Shaping a minibinder against an ABM domain-containing protein

An arginine on one of the target's helices stood out at this site, drawing a cluster of the binder's acidic side chains into salt bridges beside a largely nonpolar patch. The target was an ABM domain-containing protein from Actinomycetota, possibly a single domain of it, and the binder was an 85-residue minibinder. Every structure and effect described here was computed, and none was measured.

Target sequence: MSRVMIRYKVKPDQLERNVELLNAFFEELNSVRPDGLRYAAFQLEDKVTFVHFVDAKNGPGSFARLETFQRYRSTIAERCEEPPATTMLHEVGSFGFD

Starting binder sequence: DEDFESIFLIALLQPDKGTLKLMRKVVEEIASKSSASAAAEIRKKFSEYEKVLKASKDNDPESFEKVIDAADELYSAMKKALRSQ

A model of the two together, with the target as the first chain:
């Protein structure tokens, strides 16, 4: 199984825009329901740091073609004070992720 | 192995030189353990992926679509080769 963690920090004036883009992305994900995809995004307590966990069993294209993902992705560098950093994850255990 | 799939996710999200070097290493590891025809297909798909990625631009959705297409084809070829092990 493949899992990555993505961490980035947005500029304070881009916070609302980042959340709007993510909300649109998750709305489309919940409509399309790509097979074998698990995707969670979290806003940390400081409000400006975001962490995503992604597990894509059926390959990278299942979510990347979605219009809302491309909209989110196209300006992410401009929204960030600290750019996205992606880290490979090896599962040690999980519960409730059926 | 699970590592090759994670590398594809990382390359999609953050295609820097370090990620591409790691991806090349994994591609060659799988190809070297595959039949001659599977190895040729994997290497051809990786070459095409590198070409498309080099030509891609951050603010060009059409060029990003081509990167996704090439990544999907490479991913499928490698997954098929692993199942034939």
């Amino acid at each position: 199984m493949s899992r990555v963690m993505i961490r980035y920090k947005v500029k304070p004036d881009q916070l609302e825009r980042n959340v709007e883009l993510l909300n649109a992305f998750f709305e489309e994900l919940n409509s399309v329901r790509p097979d074998g995809l698990r995707y969670a995004a979290f806003q940390l307590e400081d409000k400006v740091t975001f962490v995503h966990f992604v597990d894509a069993k059926n390959g990278p294209g299942s979510f990347a073609r979605l219009e809302t993902f491309q909209r989110y992705r196209s300006t992410i560098a401009e929204r960030c004070e600290e750019p996205p950093a992606t880290t490979m994850l090896h599962e040690v255990g999980s519960f409730g992720f059926d | 192995d699970e590592d090759f799939e994670s590398i594809f996710l990382i390359a999609l999200l953050q295609p820097d030189k370090g990620t591409l070097k790691l991806m090349r290493k994994v591609v060659e590891e799988i190809a070297s353990k595959s039949s001659a025809s599977a190895a040729a297909e994997i290497r051809k798909k990786f070459s095409e992926y590198e070409k498309v990625l080099k030509a891609s631009k951050d603010n060009d959705p059409e060029s990003f679509e081509k990167v996704i297409d090439a990544a999907d084809e490479l991913y499928s070829a490698m997954k098929k080769a692993l199942r034939s092990q």

At the start, the binder's first helix laid L9, I10, L12 and L13 against the target's strands and neighboring helices, and its Q14 hydrogen-bonded to target T86. Its fourth helix supplied F64, against target Q70 and R73, and the acids E65, D69 and D72 around the arginine, R65. Each step mutated the best binder so far, called the baseline.

1. The variant with L to W at position 13, D to E at position 58 and D to Y at position 72 was predicted to bind more strongly. Binder L13 had touched target I6 and F69, whereas tryptophan also reached Y39, F63, R73 and P84. In a binder loop, E58 settled against target A77. Binder Y72 traded the salt bridge for packing against target G61 and R65. Burying more nonpolar surface plausibly helped, though no mutation was isolated. All three entered the baseline.

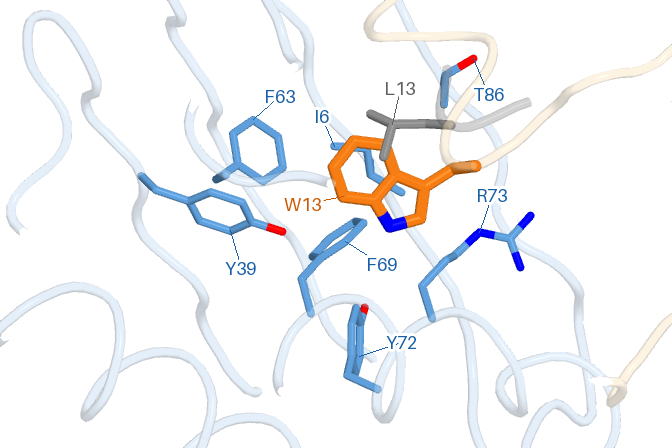
L to W at position 13 near target I6, Y39, F63, F69 and R73, with the old side chain gray, the new one orange and target residues blue. The close-ups each come from a single predicted structure, whose polar contacts are dashed; the text goes by what most predictions agree on, which may be fewer bonds.

2. Relative to the baseline, L to I at position 9 with W to M at position 13 made a poorer predicted binder. Binder I9 kept target V4 and V54 and added A56, but lost S2, P60 and F63. Binder M13 retained target I6, R73 and P84 but left the aromatic Y39, F63 and F69, suggesting that a flexible chain replaced a broad ring poorly. Neither was kept.

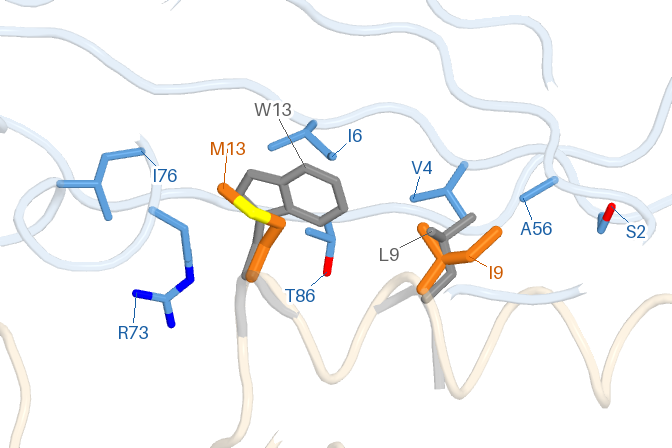
W to M at position 13 and L to I at position 9, with target V4, I6, A56 and R73.

3. For L to R at position 9 and F to L at position 64, the predicted change in binding was a large decrease. No reliable arrangement of the complex emerged, so new contacts could not be read. Binder L9 had sat among target V4, V54, P60 and F63, where a charge would probably be costly to bury, and F64 had covered target Q70, R73 and S74. The baseline stood.

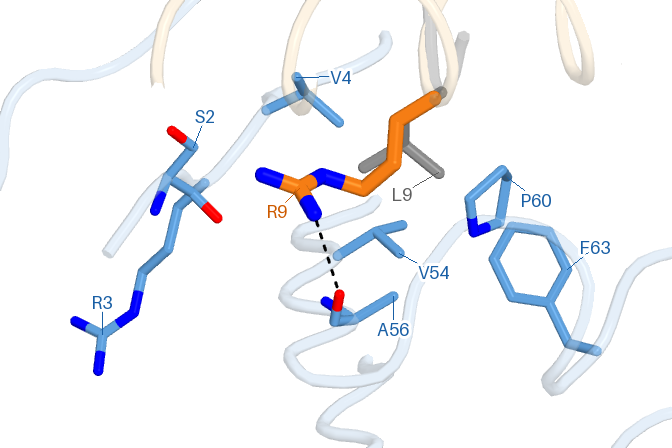
L to R at position 9, with target V4, V54, P60 and F63.

4. With W to A at position 13 and Y to A at position 72, the computed verdict was a heavy loss. Binder A13 kept a backbone hydrogen bond to target R73 but packed only against I6, while binder A72 merely grazed target R65. Removing both rings probably left much of the site uncovered, and the variant was dropped.

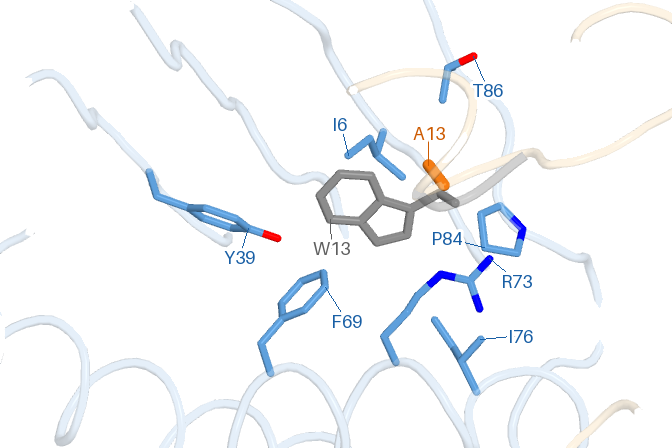
W to A at position 13, with target I6, Y39, F69, R73 and P84.

5. Q to H at position 14 with F to D at position 64 was predicted to disfavor complex formation strongly. The binder could not be placed with confidence. Its Q14 had hydrogen-bonded to the backbone and side chain of target T86, a geometry histidine might not reproduce, and aspartate lacked the broad face of binder F64. Either could have been responsible, and both were discarded.

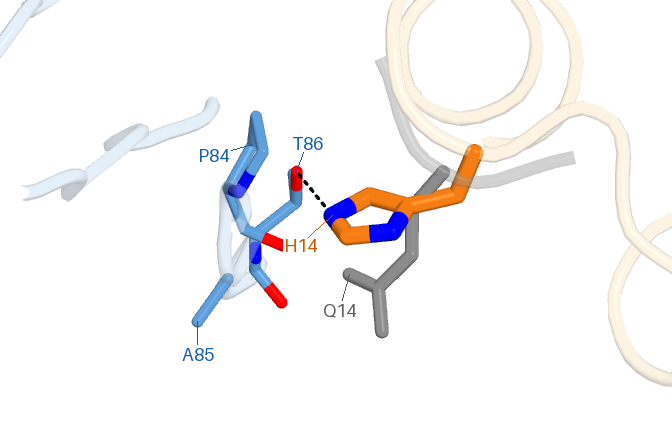
Q to H at position 14, with target P84, A85 and T86.

6. After L to I at position 9 and Q to E at position 14, the complex was expected to form more readily. Binder I9 held target V4, V54 and P60. Binder E14, about the length of glutamine, preserved the hydrogen bonds to target T86 and also lay along P84 and A85. Elsewhere, binder Y75 gained bonds to the backbone of target N58 and G59. Both mutations joined the baseline, and isoleucine's return hinted that methionine had been the trouble in step 2.

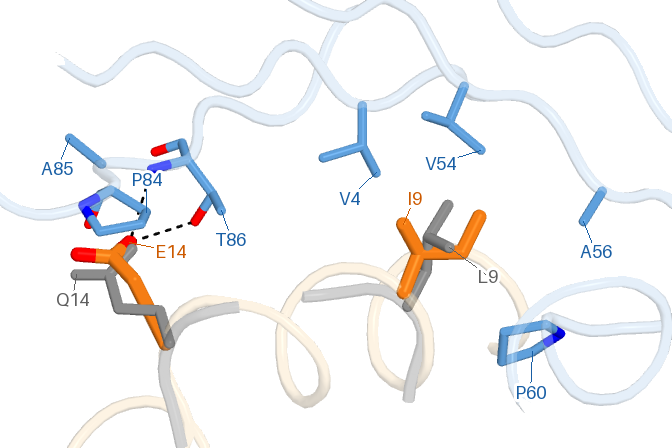
L to I at position 9 and Q to E at position 14, with target V4, V54, P60, P84, A85 and T86.

7. The variant with E to Q at position 2, S to D at position 6 and F to Y at position 8 was predicted to bind far less strongly. Binder Q2 stayed peripheral, Y8 still met target P60, and D6 added a hydrogen bond to target S2 while remaining against M88. Binder L12 lost target F69, and Y75 loosened from the target loop. The local contacts did not explain so large a drop, and nothing was retained.

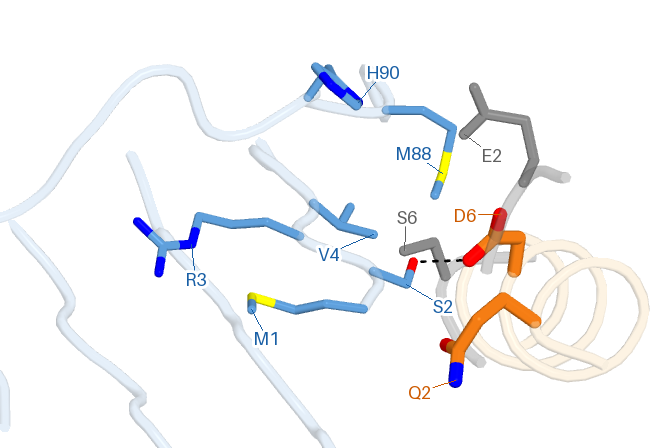
S to D at position 6 and E to Q at position 2, with target M1, S2, M88 and H90.

8. E to D at position 14 with Y to N at position 75 gave a much poorer predicted binder than the baseline. Binder D14 kept the charge but, one carbon shorter, hardly reached target T86, suggesting that length mattered here. Binder N75 still bonded to the backbone of target N58 but lost G59 and the ring's packing. The pair was set aside.

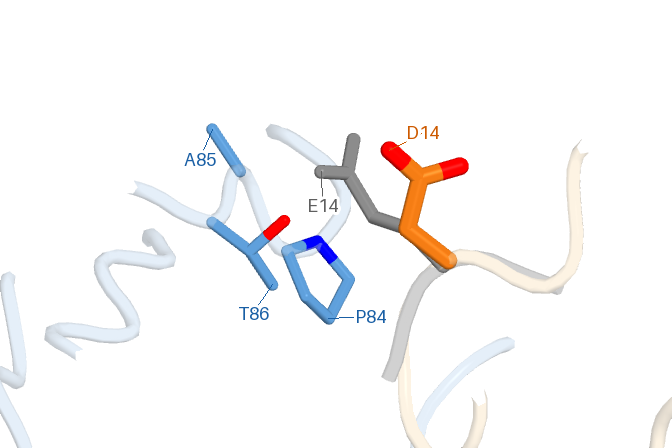
E to D at position 14, with target P84, A85 and T86.

9. For I to V at position 9, L to K at position 12 and Y to V at position 72, predicted binding fell sharply. Modelling gave no dependable complex. Binder L12 had nestled among target P60, F63, A64 and F69, probably poor surroundings for a charged lysine, but the smaller side chains at the other positions could also have contributed. The baseline was unchanged.

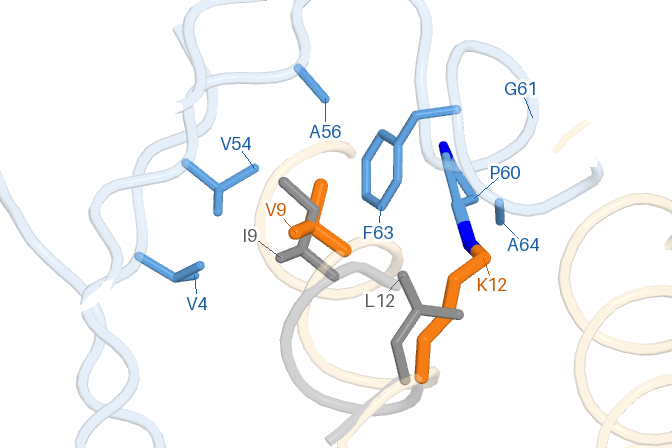
L to K at position 12 and I to V at position 9, with target V4, V54, P60, F63 and A64.

10. E to R at position 5, E to A at position 14 and E to T at position 65 together came out as a computed loss. Binder R5 leaned on target K57, and T65 gained a hydrogen bond to target Q70. Binder A14 could not maintain the side-chain bonding to target T86, and L12 lost target F63 and F69. These losses may have outweighed the additions, and none of the mutations was kept.

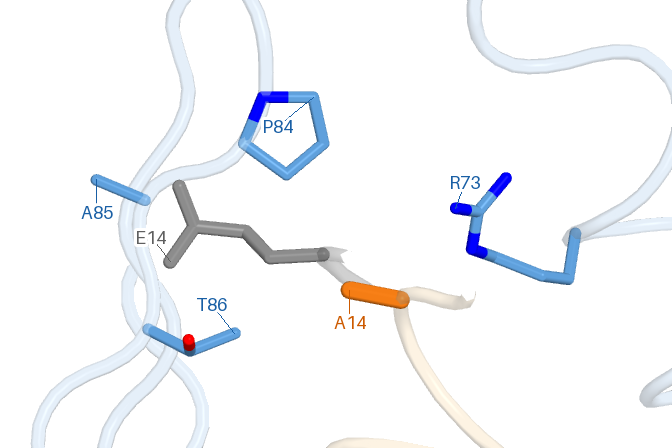
E to A at position 14, with target R73, P84, A85 and T86.

11. W to Q at position 13 with F to H at position 64 was predicted to work strongly against complex formation. In this baseline, binder W13 filled a pocket lined by target I6, H52, F69, Y72, R73, I76, P84 and T86, whereas glutamine packed only against F69. Binder H64 hydrogen-bonded to target R73 but lost Q70. Polar bonding apparently could not replace the buried surface, and the baseline remained.

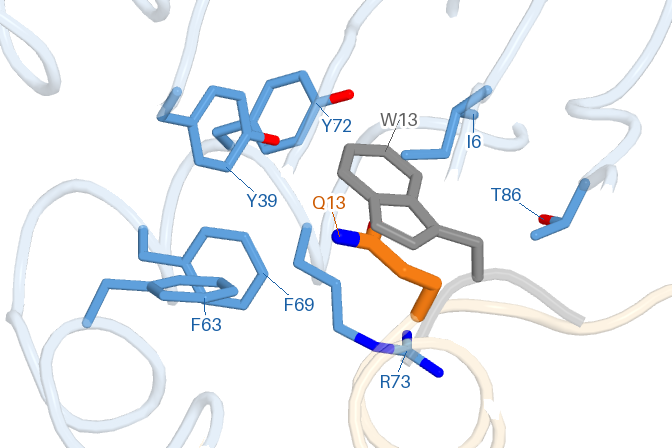
W to Q at position 13, with target I6, F69, Y72, R73 and T86.

12. With I to V at position 9 and D to P at position 69, the complex was expected to form less readily. Binder V9 touched the same target residues as isoleucine. Binder P69 gave up the salt bridge to target R65, and proline, lacking a backbone amide hydrogen, may also have strained the fourth helix. That made it the likelier cause, though neither mutation was tried alone or carried forward.

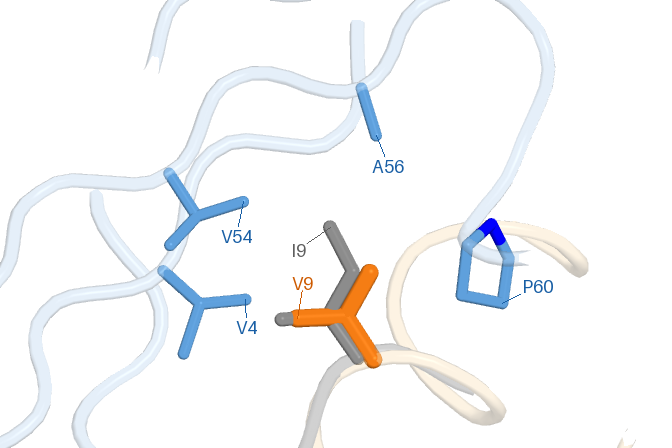
I to V at position 9, with target V4, V54, A56 and P60.

13. The variant with P to L at position 61, F to W at position 64 and Y to Q at position 72 was predicted to bind about as strongly as the baseline. Binder L61 moved contact from target S74 to Q70 and R71, and W64 still covered target R73 and S74. Binder Q72 left target R65 and bonded to the backbone of N58 and G61. Gains and losses may have cancelled, and the baseline was retained.

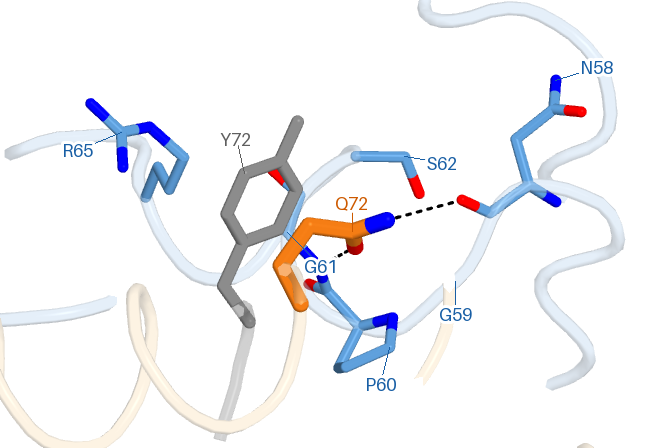
Y to Q at position 72, with target N58, G59, G61 and R65.

14. Relative to the baseline, E to N at position 5 with P to L at position 61 made a better predicted binder. Binder E5 had only skimmed the target, whereas asparagine hydrogen-bonded to the backbone of target A56 and K57, a good match for its amide. Binder L61 spanned target Q70 and S74, and F64 gained target F69. Either mutation could have helped, and both were carried forward.

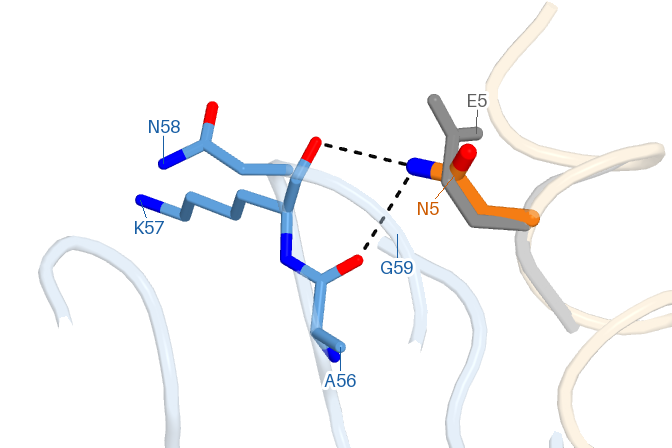
E to N at position 5, with target A56, K57, N58 and G59.

15. For D to P at position 3, N to Y at position 5 and F to Y at position 8, the predicted change was a steep decline in binding. Binder P3 had no lasting target contact, and Y8 stayed on target P60. Binder Y5 rested on target G59 and P60 without asparagine's backbone bonds. Those missing bonds, or a proline disturbing the first helix, might account for the result. All three were dropped.

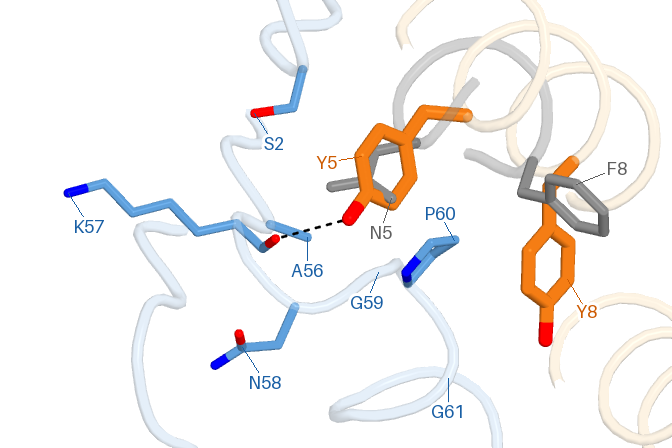
N to Y at position 5 and F to Y at position 8, with target A56, K57, G59 and P60.

16. With W to L at position 13, L to P at position 61 and Y to D at position 72, the computed verdict was a large loss. Binder L13 reached only target I6 and F69, P61 made no stable contact, and L12 lost target F63, A64 and F69. Binder D72 recovered its salt bridge to target R65, apparently too little to offset the lost packing. These reversions were not kept.

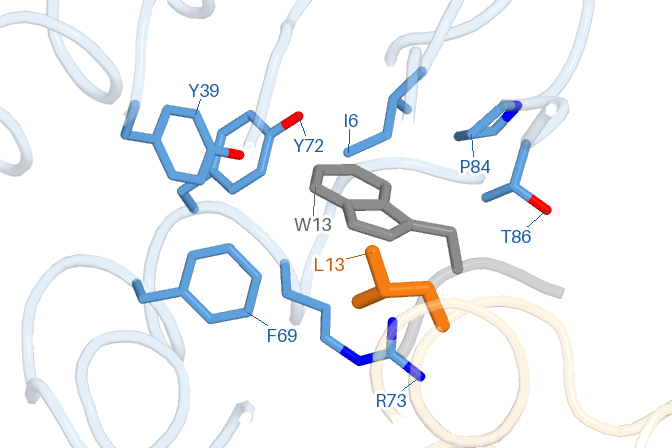
W to L at position 13, with target I6, F69, Y72, R73 and P84.

17. F to I at position 8, F to S at position 64 and Y to D at position 72 together were predicted to disfavor the complex strongly. Binder I8 still touched target P60, and D72 again paired with target R65. Binder S64 hydrogen-bonded to target R73 but lost F69 and Q70. New polar contacts again seemed a poor exchange for aromatic surface, and the baseline stood.

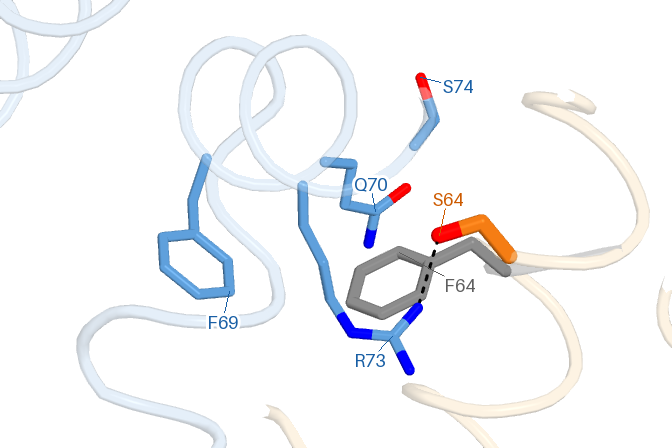
F to S at position 64, with target F69, Q70, R73 and S74.

The best design overall came from step 14. It carried N5, I9, W13, E14, E58, L61 and Y72, had a confidently modelled interface, and was predicted to bind far better than the starting binder.

Final binder sequence: DEDFNSIFIIALWEPDKGTLKLMRKVVEEIASKSSASAAAEIRKKFSEYEKVLKASKENDLESFEKVIDAAYELYSAMKKALRSQ

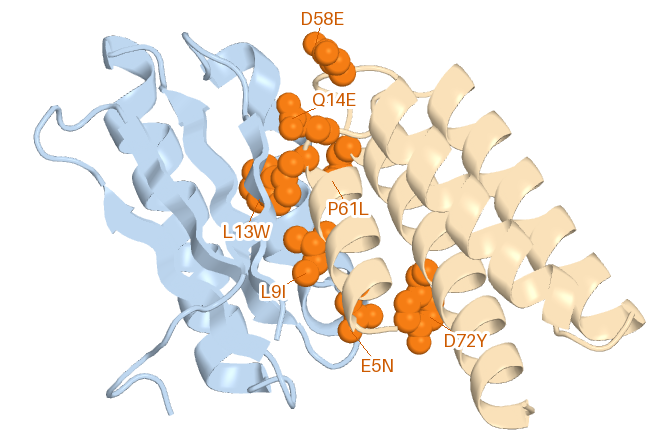
The whole final complex, with the target pale blue, the binder pale orange and the side chains that differ from the start as orange spheres.

The predictions favored a nonpolar core edged with well-placed hydrogen bonds, although mutations always came in groups, so each preference remained an inference. The core called for tryptophan at binder position 13, in the pocket around target I6, F69 and R73, aliphatic side chains at positions 9 and 12 near target V4, V54 and P60, and a large aromatic at position 64 over target R73 and S74.

At the edges, the predictions favored glutamate or glutamine at binder position 14 to reach target T86, asparagine at 5 and tyrosine at 75 along the backbone from target A56 to G59, and leucine at 61. Near target R65, they favored keeping binder D69 and placing tyrosine, or possibly glutamine, at binder position 72. They argued against charges at binder positions 9 and 12, smaller residues at 13, 14 or 64, new prolines in the helices, and giving up broad packing for a salt bridge or hydrogen bond.